Researcher: How does a small helical protein grip a site made mostly of loops, where nonpolar leucines and prolines lie among polar side chains and backbone groups that need hydrogen-bond partners? The target is the copper chaperone PCu(A)C from Thermaceae, and the binder is a 77-residue minibinder.

The target sequence is: MHRIVGWMLALSLSPLGLAHSLKIENAWVRLLPGSTTAAYMTLINPALEEVKIVGVSSPIAARVSLHTTSSTEPMGHGEMTGMKPLDSLTIPPKGRLELKPGGIHLMLEGLKQPLKLGQKVRLVLRFADGDTQALEATVRNQ

The starting binder is: MKKEMREKLRKLLKKYFPDSNIKNYESYLDQNPEITVKEFYELFKENAEEELKQAGKSDEKIKEFFEKYEELVKEEQ

Folding the sequences together gives this model.
Amino acid sequence: MHRIVGWMLALSLSPLGLAHSLKIENAWVRLLPGSTTAAYMTLINPALEEVKIVGVSSPIAARVSLHTTSSTEPMGHGEMTGMKPLDSLTIPPKGRLELKPGGIHLMLEGLKQPLKLGQKVRLVLRFADGDTQALEATVRNQ
Amino acid sequence: MKKEMREKLRKLLKKYFPDSNIKNYESYLDQNPEITVKEFYELFKENAEEELKQAGKSDEKIKEFFEKYEELVKEEQ
């Protein structure tokens, strides 16, 4: 009497880490005096699962972080009051998230060189699952 | 901005800010030559106080800078 031991585990053909394909519209970086500025865009999630952004980087800045402007905090002279850091951005299934002046934005700090109007800036989004997506944003006045 | 006002602004900025900040301010002014001293203040004031603090300037020096800046705004047409 022979015991047949089937050690053939089915190969998981599930695509590990489906590449996130956010649709990115109207991506731009504000030209401001100084070494700190903001980036804006519309993030569109066509997938059936939520997408969570946990980090951003750019070769032209020392740090890129996620921020929102709080309407309940006073806006003072000479300080960026009313801005709060965010740990992540979540875009619901089939949904969108607008990054816009006075709302959610990317903060670019420690710009390595002065920006030029019309310059293309590379941004790299990092997702909670470790995947990344690169995009280009155009430098504009406000 | 008139050449004379631009030069006065440059001298004021150099007195208070590190050269790296000046480079960014000059680049902005070169790209926006019609901007007034007052308009430039409205754009840069949010970052300027923070950059002065990061450069180690006291609250007294920061207040002094902004007072001198307001003098330039008044001098401009």
């Amino acid at each position: 009497m022979h015991r047949i031991v089937g050690w053939m585990l089915a190969l998981s053909l599930s695509p590990l880490g489906l590449a996130h394909s956010l649709k990115i519209e109207n991506a731009w970086v504000r030209l401001l005096p100084g070494s700190t500025t903001a980036a804006y865009m519309t993030l569109i999630n066509p997938a059936l699962e939520e997408v969570k952004i946990v980090g951003v980087s750019s070769p032209i800045a020392a740090r890129v972080s996620l921020h929102t402007t709080s309407s309940t905090e006073p806006m003072g002279h000479g300080e960026m009051t009313g801005m709060k850091p965010l740990d992540s951005l979540t875009i619901p299934p089939k949904g969108r998230l607008e990054l816009k002046p006075g709302g959610i934005h990317l903060m670019l700090e420690g710009l390595k060189q002065p920006l030029k109007l019309g310059q293309k800036v590379r941004l790299v989004l990092r997702f909670a699952d470790g995947d990344t997506q690169a995009l280009e944003a155009t430098v504009r006045n406000q | 901005m008139k050449k004379e006002m631009r030069e006065k602004l440059r001298k004021l900025l150099k007195k208070y800010f590190p050269d790296s900040n000046i480079k960014n301010y000059e680049s902005y002014l070169d790209q926006n030559p019609e901007i007034t001293v007052k308009e430039f203040y409205e754009l840069f004031k949010e970052n300027a106080e923070e950059e002065l603090k990061q450069a180690g300037k006291s609250d007294e020096k920061i207040k002094e800078f902004f007072e001198k800046y307001e003098e330039l705004v008044k001098e401009e047409q």

Modeller: All the structures and binding outcomes here are computational estimates, and none has been measured. Each design is built on and compared with the baseline, meaning the best binder so far.

Researcher: Binder Asn24, in helix 2, rests against target Gly34. True or false: p.Asn24Phe strengthens binding.

Modeller: False; predicted binding gets much weaker, and the starting baseline stays. No reliable bound arrangement emerges, so there are no new contacts to explain why.

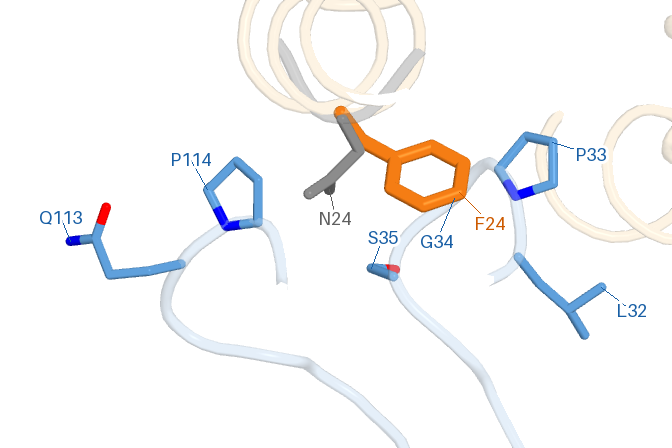
Binder p.Asn24Phe is overlaid on the earlier pose, with the old side chain gray, the new one orange, and target Leu32 to Ser35, Gln113 and Pro114 blue. In every panel, a dashed line is a polar contact in that particular model; the text counts only contacts that most of the models share.

Researcher: Binder Tyr28, in helix 2, lies against target Leu31, Leu32 and Pro33, while Lys45 in helix 3 has no steady partner. How does p.Tyr28Glu/p.Lys45Ile alter recognition?

Modeller: Predicted recognition worsens sharply, and the binder cannot be placed with confidence. A charge probably suits that nonpolar patch poorly, though the two mutations are not separated here.

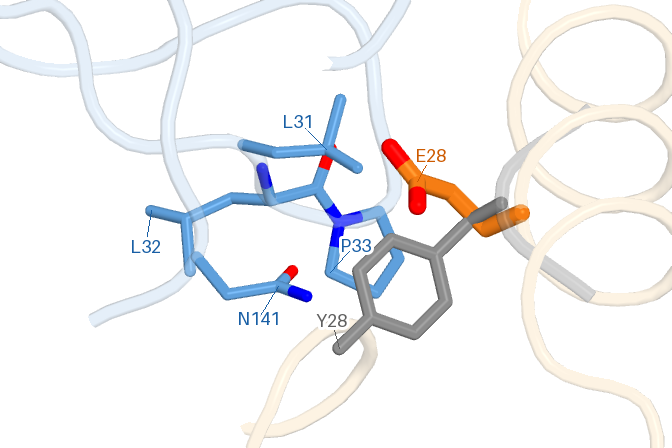
Binder p.Tyr28Glu is overlaid on the earlier pose beside target Leu31, Leu32, Pro33 and Asn141.

Researcher: Does p.Tyr28Ser, replacing that same ring alone, represent an improvement?

Modeller: No, a large predicted regression, with no dependable complex. Serine keeps a hydroxyl but is far smaller, suggesting that the ring's coverage of the patch matters.

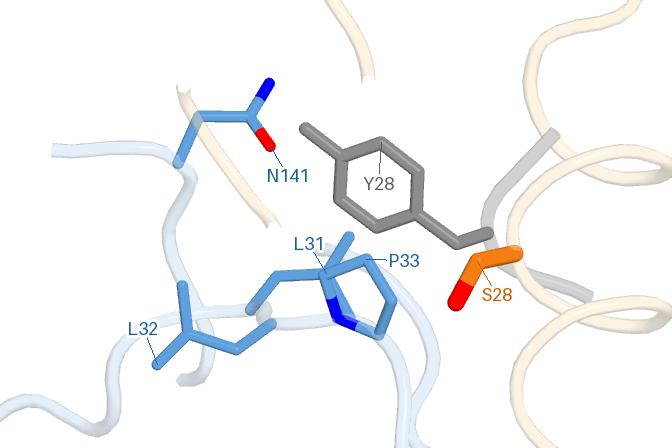
Binder p.Tyr28Ser appears with target Leu31, Leu32, Pro33 and Asn141.

Researcher: Neither binder Asn21 in helix 2 nor Lys57 in a loop touches the target steadily. Were the binder to carry p.Asn21Glu/p.Lys57His, how would it fare?

Modeller: It is predicted to fare better, and both mutations enter the baseline. Glu21 hydrogen-bonds to target Ser35, while His57 finds no steady partner. Binder Asn47 and Glu51 lose their bonds to the backbone of target Thr36 and Ser35, respectively. Glutamate's longer reach may explain the gain, but neither mutation appears alone.

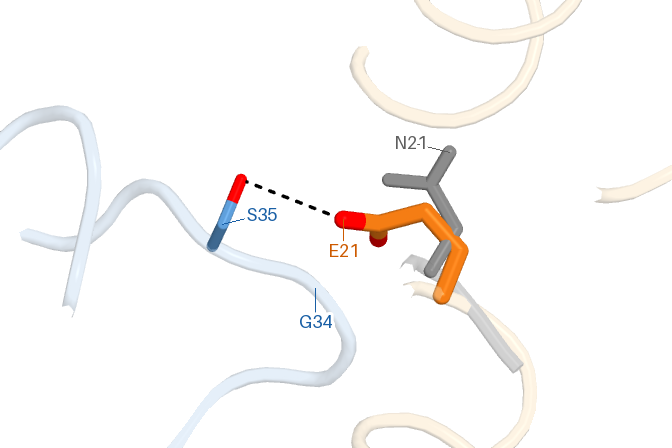
Binder p.Asn21Glu appears with target Gly34 and Ser35.

Researcher: Binder Glu34 sits in a loop without lasting target contact. Is the binder worse after p.Glu34Lys?

Modeller: No, it is predicted to bind about the same, and Glu34 stays. Lysine makes no lasting contact either, which probably explains why reversing the charge matters so little.

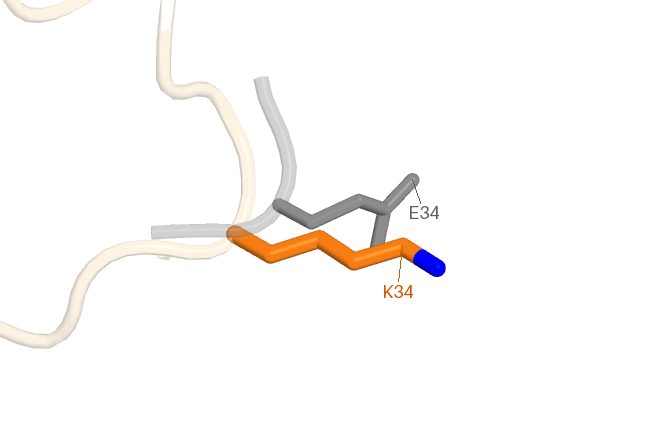
Binder p.Glu34Lys is shown with no target residue near enough to draw.

Researcher: Binder Tyr28 covers target Leu31 to Pro33, and Leu43 in helix 3 also meets that proline. Describe the consequence of p.Tyr28Arg/p.Leu43Ile.

Modeller: Decline. The predicted loss is large, and the binder's placement is uncertain. Flexible, charged arginine seems a poor substitute for the ring, although Ile43 may contribute.

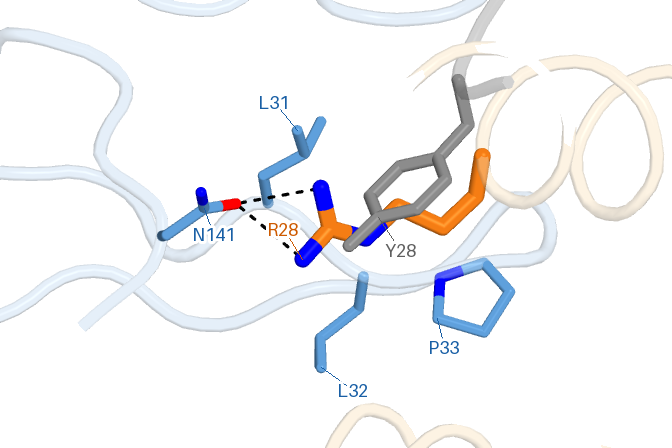
Binder p.Tyr28Arg appears with target Leu31, Leu32, Pro33 and Asn141.

Researcher: True or false: p.Leu43Ile alone, at that contact with target Pro33, strengthens binding.

Modeller: False; predicted binding gets weaker. Ile43 still touches Pro33, and binder Ser27 gains a hydrogen bond to target Lys116. Branching nearer the backbone may spoil the fit. The loss is smaller than with both mutations, implying that Arg28 adds harm of its own.

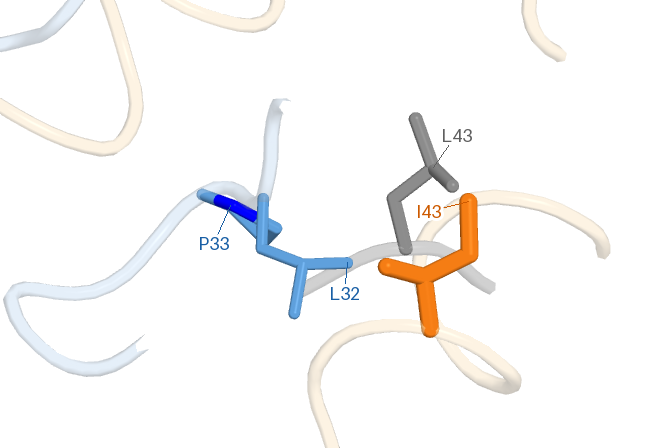
Binder p.Leu43Ile appears with target Leu32 and Pro33.

Researcher: Binder Gln31, in helix 2, contacts target Leu31 and Lys116 and hydrogen-bonds to the backbone of Leu115 and Leu117. How does p.Gln31Phe alter recognition?

Modeller: Modelled recognition worsens greatly, leaving no trustworthy binding geometry. Phenylalanine's side chain cannot make those hydrogen bonds, and its bulk may also crowd the target loop.

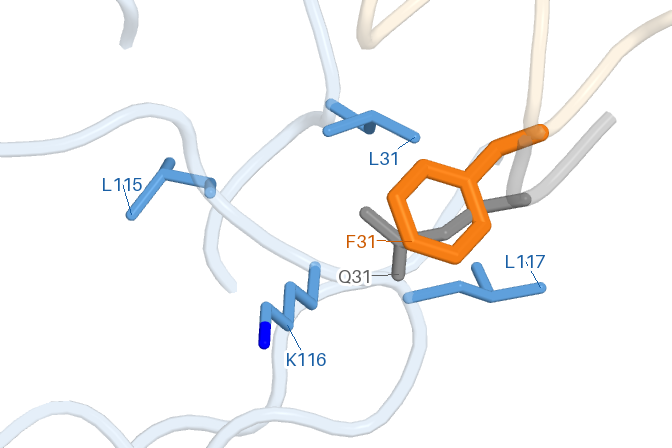
Binder p.Gln31Phe appears with target Leu31, Leu115, Lys116 and Leu117.

Researcher: Does p.Gln31Glu, at the same backbone-binding glutamine, represent an improvement?

Modeller: No, a severe predicted regression, again without a convincing complex. Glutamate has nearly the same shape, but is charged and cannot donate a hydrogen bond. Both replacements point to a need for an amide that donates and accepts.

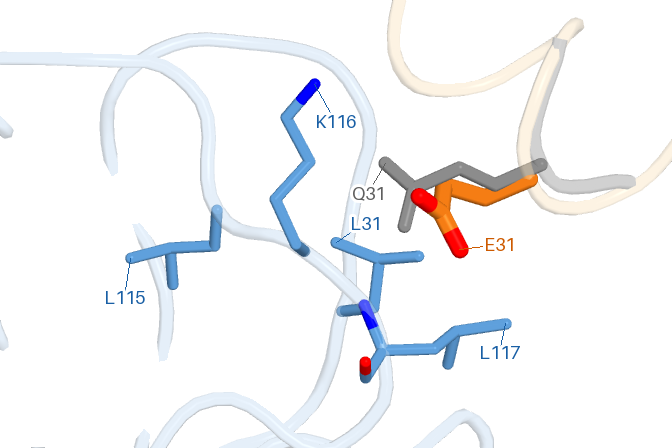
Binder p.Gln31Glu is overlaid on the earlier pose beside target Leu31 and Leu115 to Leu117.

Researcher: Binder Asn24 still rests against target Gly34. Were the current baseline to carry p.Asn24Phe, how would it fare?

Modeller: Better, according to the prediction, so Phe24 is carried forward. Its ring touches target Gly34, Ser35, Leu111, Gln113 and Pro114, bridging two loops, and binder Glu21 now also lies against Gly34. The same mutation fares far worse in the starting binder, which lacks only Glu21 and His57. Perhaps Glu21 holds the Ser35 loop where the ring can use it.

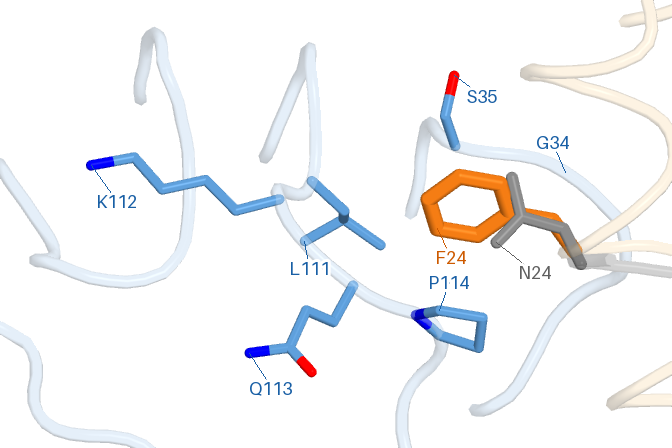
Binder p.Asn24Phe appears with target Gly34, Ser35 and Leu111 to Pro114.

Researcher: Binder Phe24 spans those loops, and Phe40 in helix 3 meets target Pro33. Is the binder worse after p.Phe24Leu/p.Phe40Arg?

Modeller: Yes, it is expected to bind far worse, with no well-defined placement. Leucine may bridge less well, and arginine may disrupt the nonpolar packing around the proline; their shares are unknown.

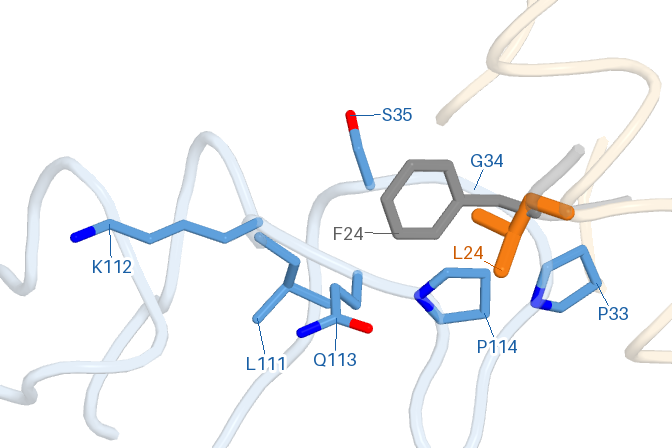
Binder p.Phe24Leu is overlaid on the earlier pose beside target Pro33 to Ser35 and Leu111 to Pro114.

Researcher: Binder Leu43 now touches target Leu32 and Pro33, while Tyr28 covers both plus Leu31. Describe p.Tyr28Ile/p.Leu43Thr.

Modeller: Decline. Computed binding falls steeply, and no clear complex emerges. Both side chains shrink, probably leaving the patch poorly covered, but neither can be blamed alone.

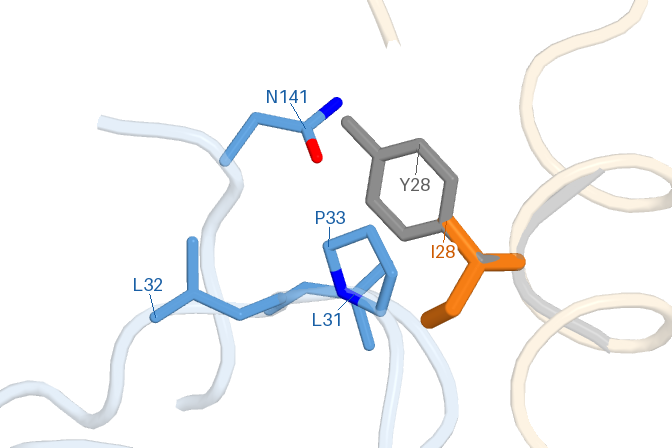
Binder p.Tyr28Ile is overlaid on the earlier pose beside target Leu31, Leu32, Pro33 and Asn141.

Researcher: True or false: p.Leu43Phe, at the same contact with target Leu32 and Pro33, strengthens binding.

Modeller: False; modelled binding gets weaker. Phenylalanine keeps both partners, so the contacts do not explain the loss. Together with isoleucine, it suggests that shape matters here as well as hydrophobicity.

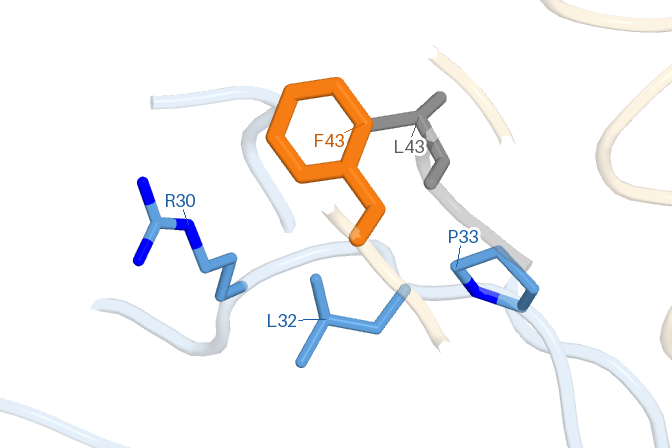
Binder p.Leu43Phe appears with target Arg30, Leu32 and Pro33.

Researcher: Binder Asn32, in a loop, hydrogen-bonds to target Asn141. How does p.Asn32Asp alter recognition?

Modeller: Predicted recognition becomes much worse, and the bound position is unresolved. Aspartate trades the amide's donor group for a negative charge, either of which could matter at this contact.

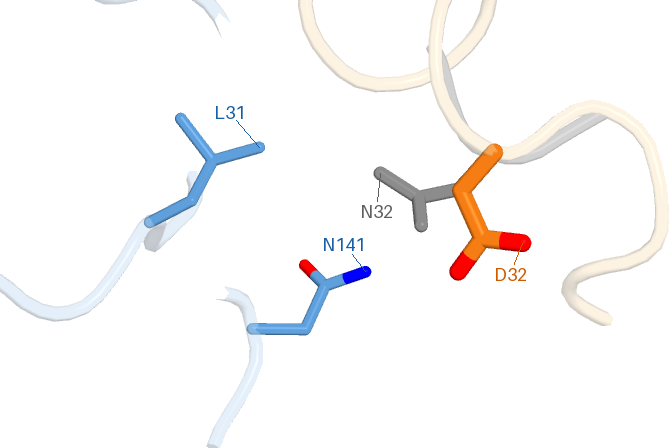
Binder p.Asn32Asp is overlaid on the earlier pose beside target Leu31 and Asn141.

Researcher: Take binder Leu43 again, against target Leu32 and Pro33. Does p.Leu43Gln represent an improvement?

Modeller: No, a large computed regression. The binder shifts, and Gln43 instead touches and hydrogen-bonds to target Gln142. A polar amide probably suits the original nonpolar contact poorly, and the new bond does not appear to compensate.

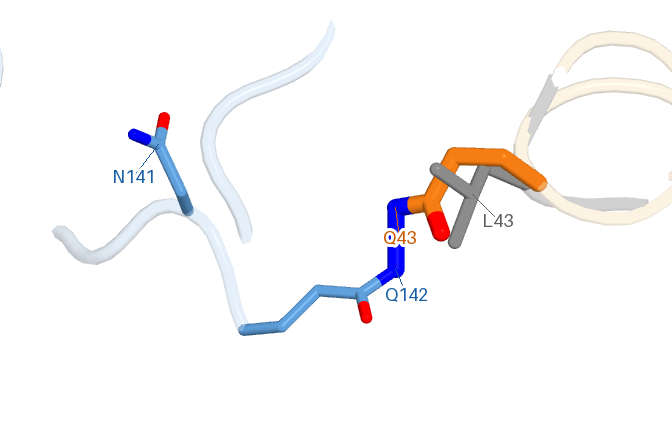
Binder p.Leu43Gln appears with target Asn141 and Gln142, the old binder overlaid on the new pose.

Researcher: Binder Phe24 contacts target Gly34, Ser35, Leu111, Gln113 and Pro114. Were the binder to carry p.Phe24Tyr, how would it fare?

Modeller: It is predicted to be on par with the baseline, so Phe24 stays. Tyrosine keeps those contacts and adds a hydrogen bond to the backbone of target Leu111, while binder Glu21 loses its contact with Gly34. That loss, or the cost of stripping water from the hydroxyl, may offset the bond.

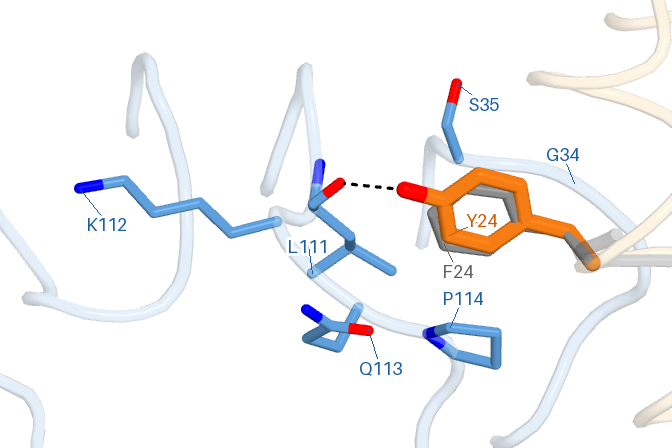
Binder p.Phe24Tyr appears with target Gly34, Ser35 and Leu111 to Pro114.

Researcher: Which design is best overall?

Modeller: The one carrying p.Asn21Glu/p.Asn24Phe/p.Lys57His. It has a confidently modelled interface and is predicted to bind far better than the starting binder.

Its sequence is: MKKEMREKLRKLLKKYFPDSEIKFYESYLDQNPEITVKEFYELFKENAEEELKQAGHSDEKIKEFFEKYEELVKEEQ

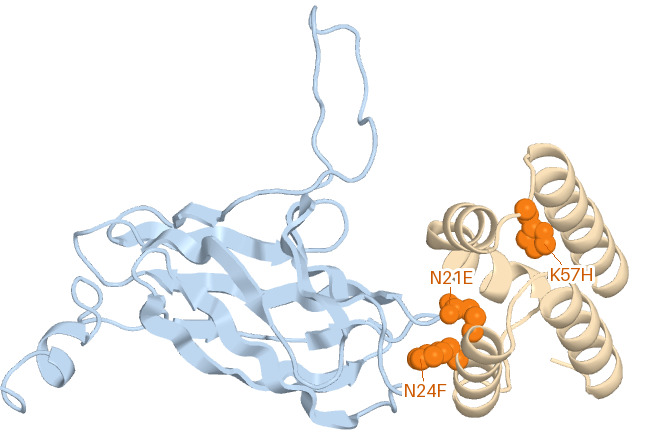
The final complex shows the target in pale blue and the binder in pale orange, with side chains that differ from the start as orange spheres.

Researcher: What does this target want from a binder?

Modeller: The predictions favor close nonpolar packing around target Leu31, Leu32 and Pro33. Binder Tyr28 covers all three, and leucine suits position 43 better than isoleucine, phenylalanine or glutamine. Binder Tyr25, Phe40 and Phe44 also surround the proline, though their individual contributions are unknown.

They favor neutral amides at binder Gln31, facing the backbone of target Leu115 and Leu117, and at binder Asn32, facing target Asn141. They also favor phenylalanine or tyrosine at binder position 24 to bridge the two target loops, a benefit seen only with Glu21 and His57 present. Of that pair, only Glu21 steadily contacts the target, bonding to Ser35.

They argue against small or charged replacements for binder Tyr28, acids in place of either amide, a bulky ring at position 31 and a polar side chain at 43. An added hydrogen bond does not guarantee better predicted binding, and a mutation rejected on one baseline can deserve another look once its neighbours change.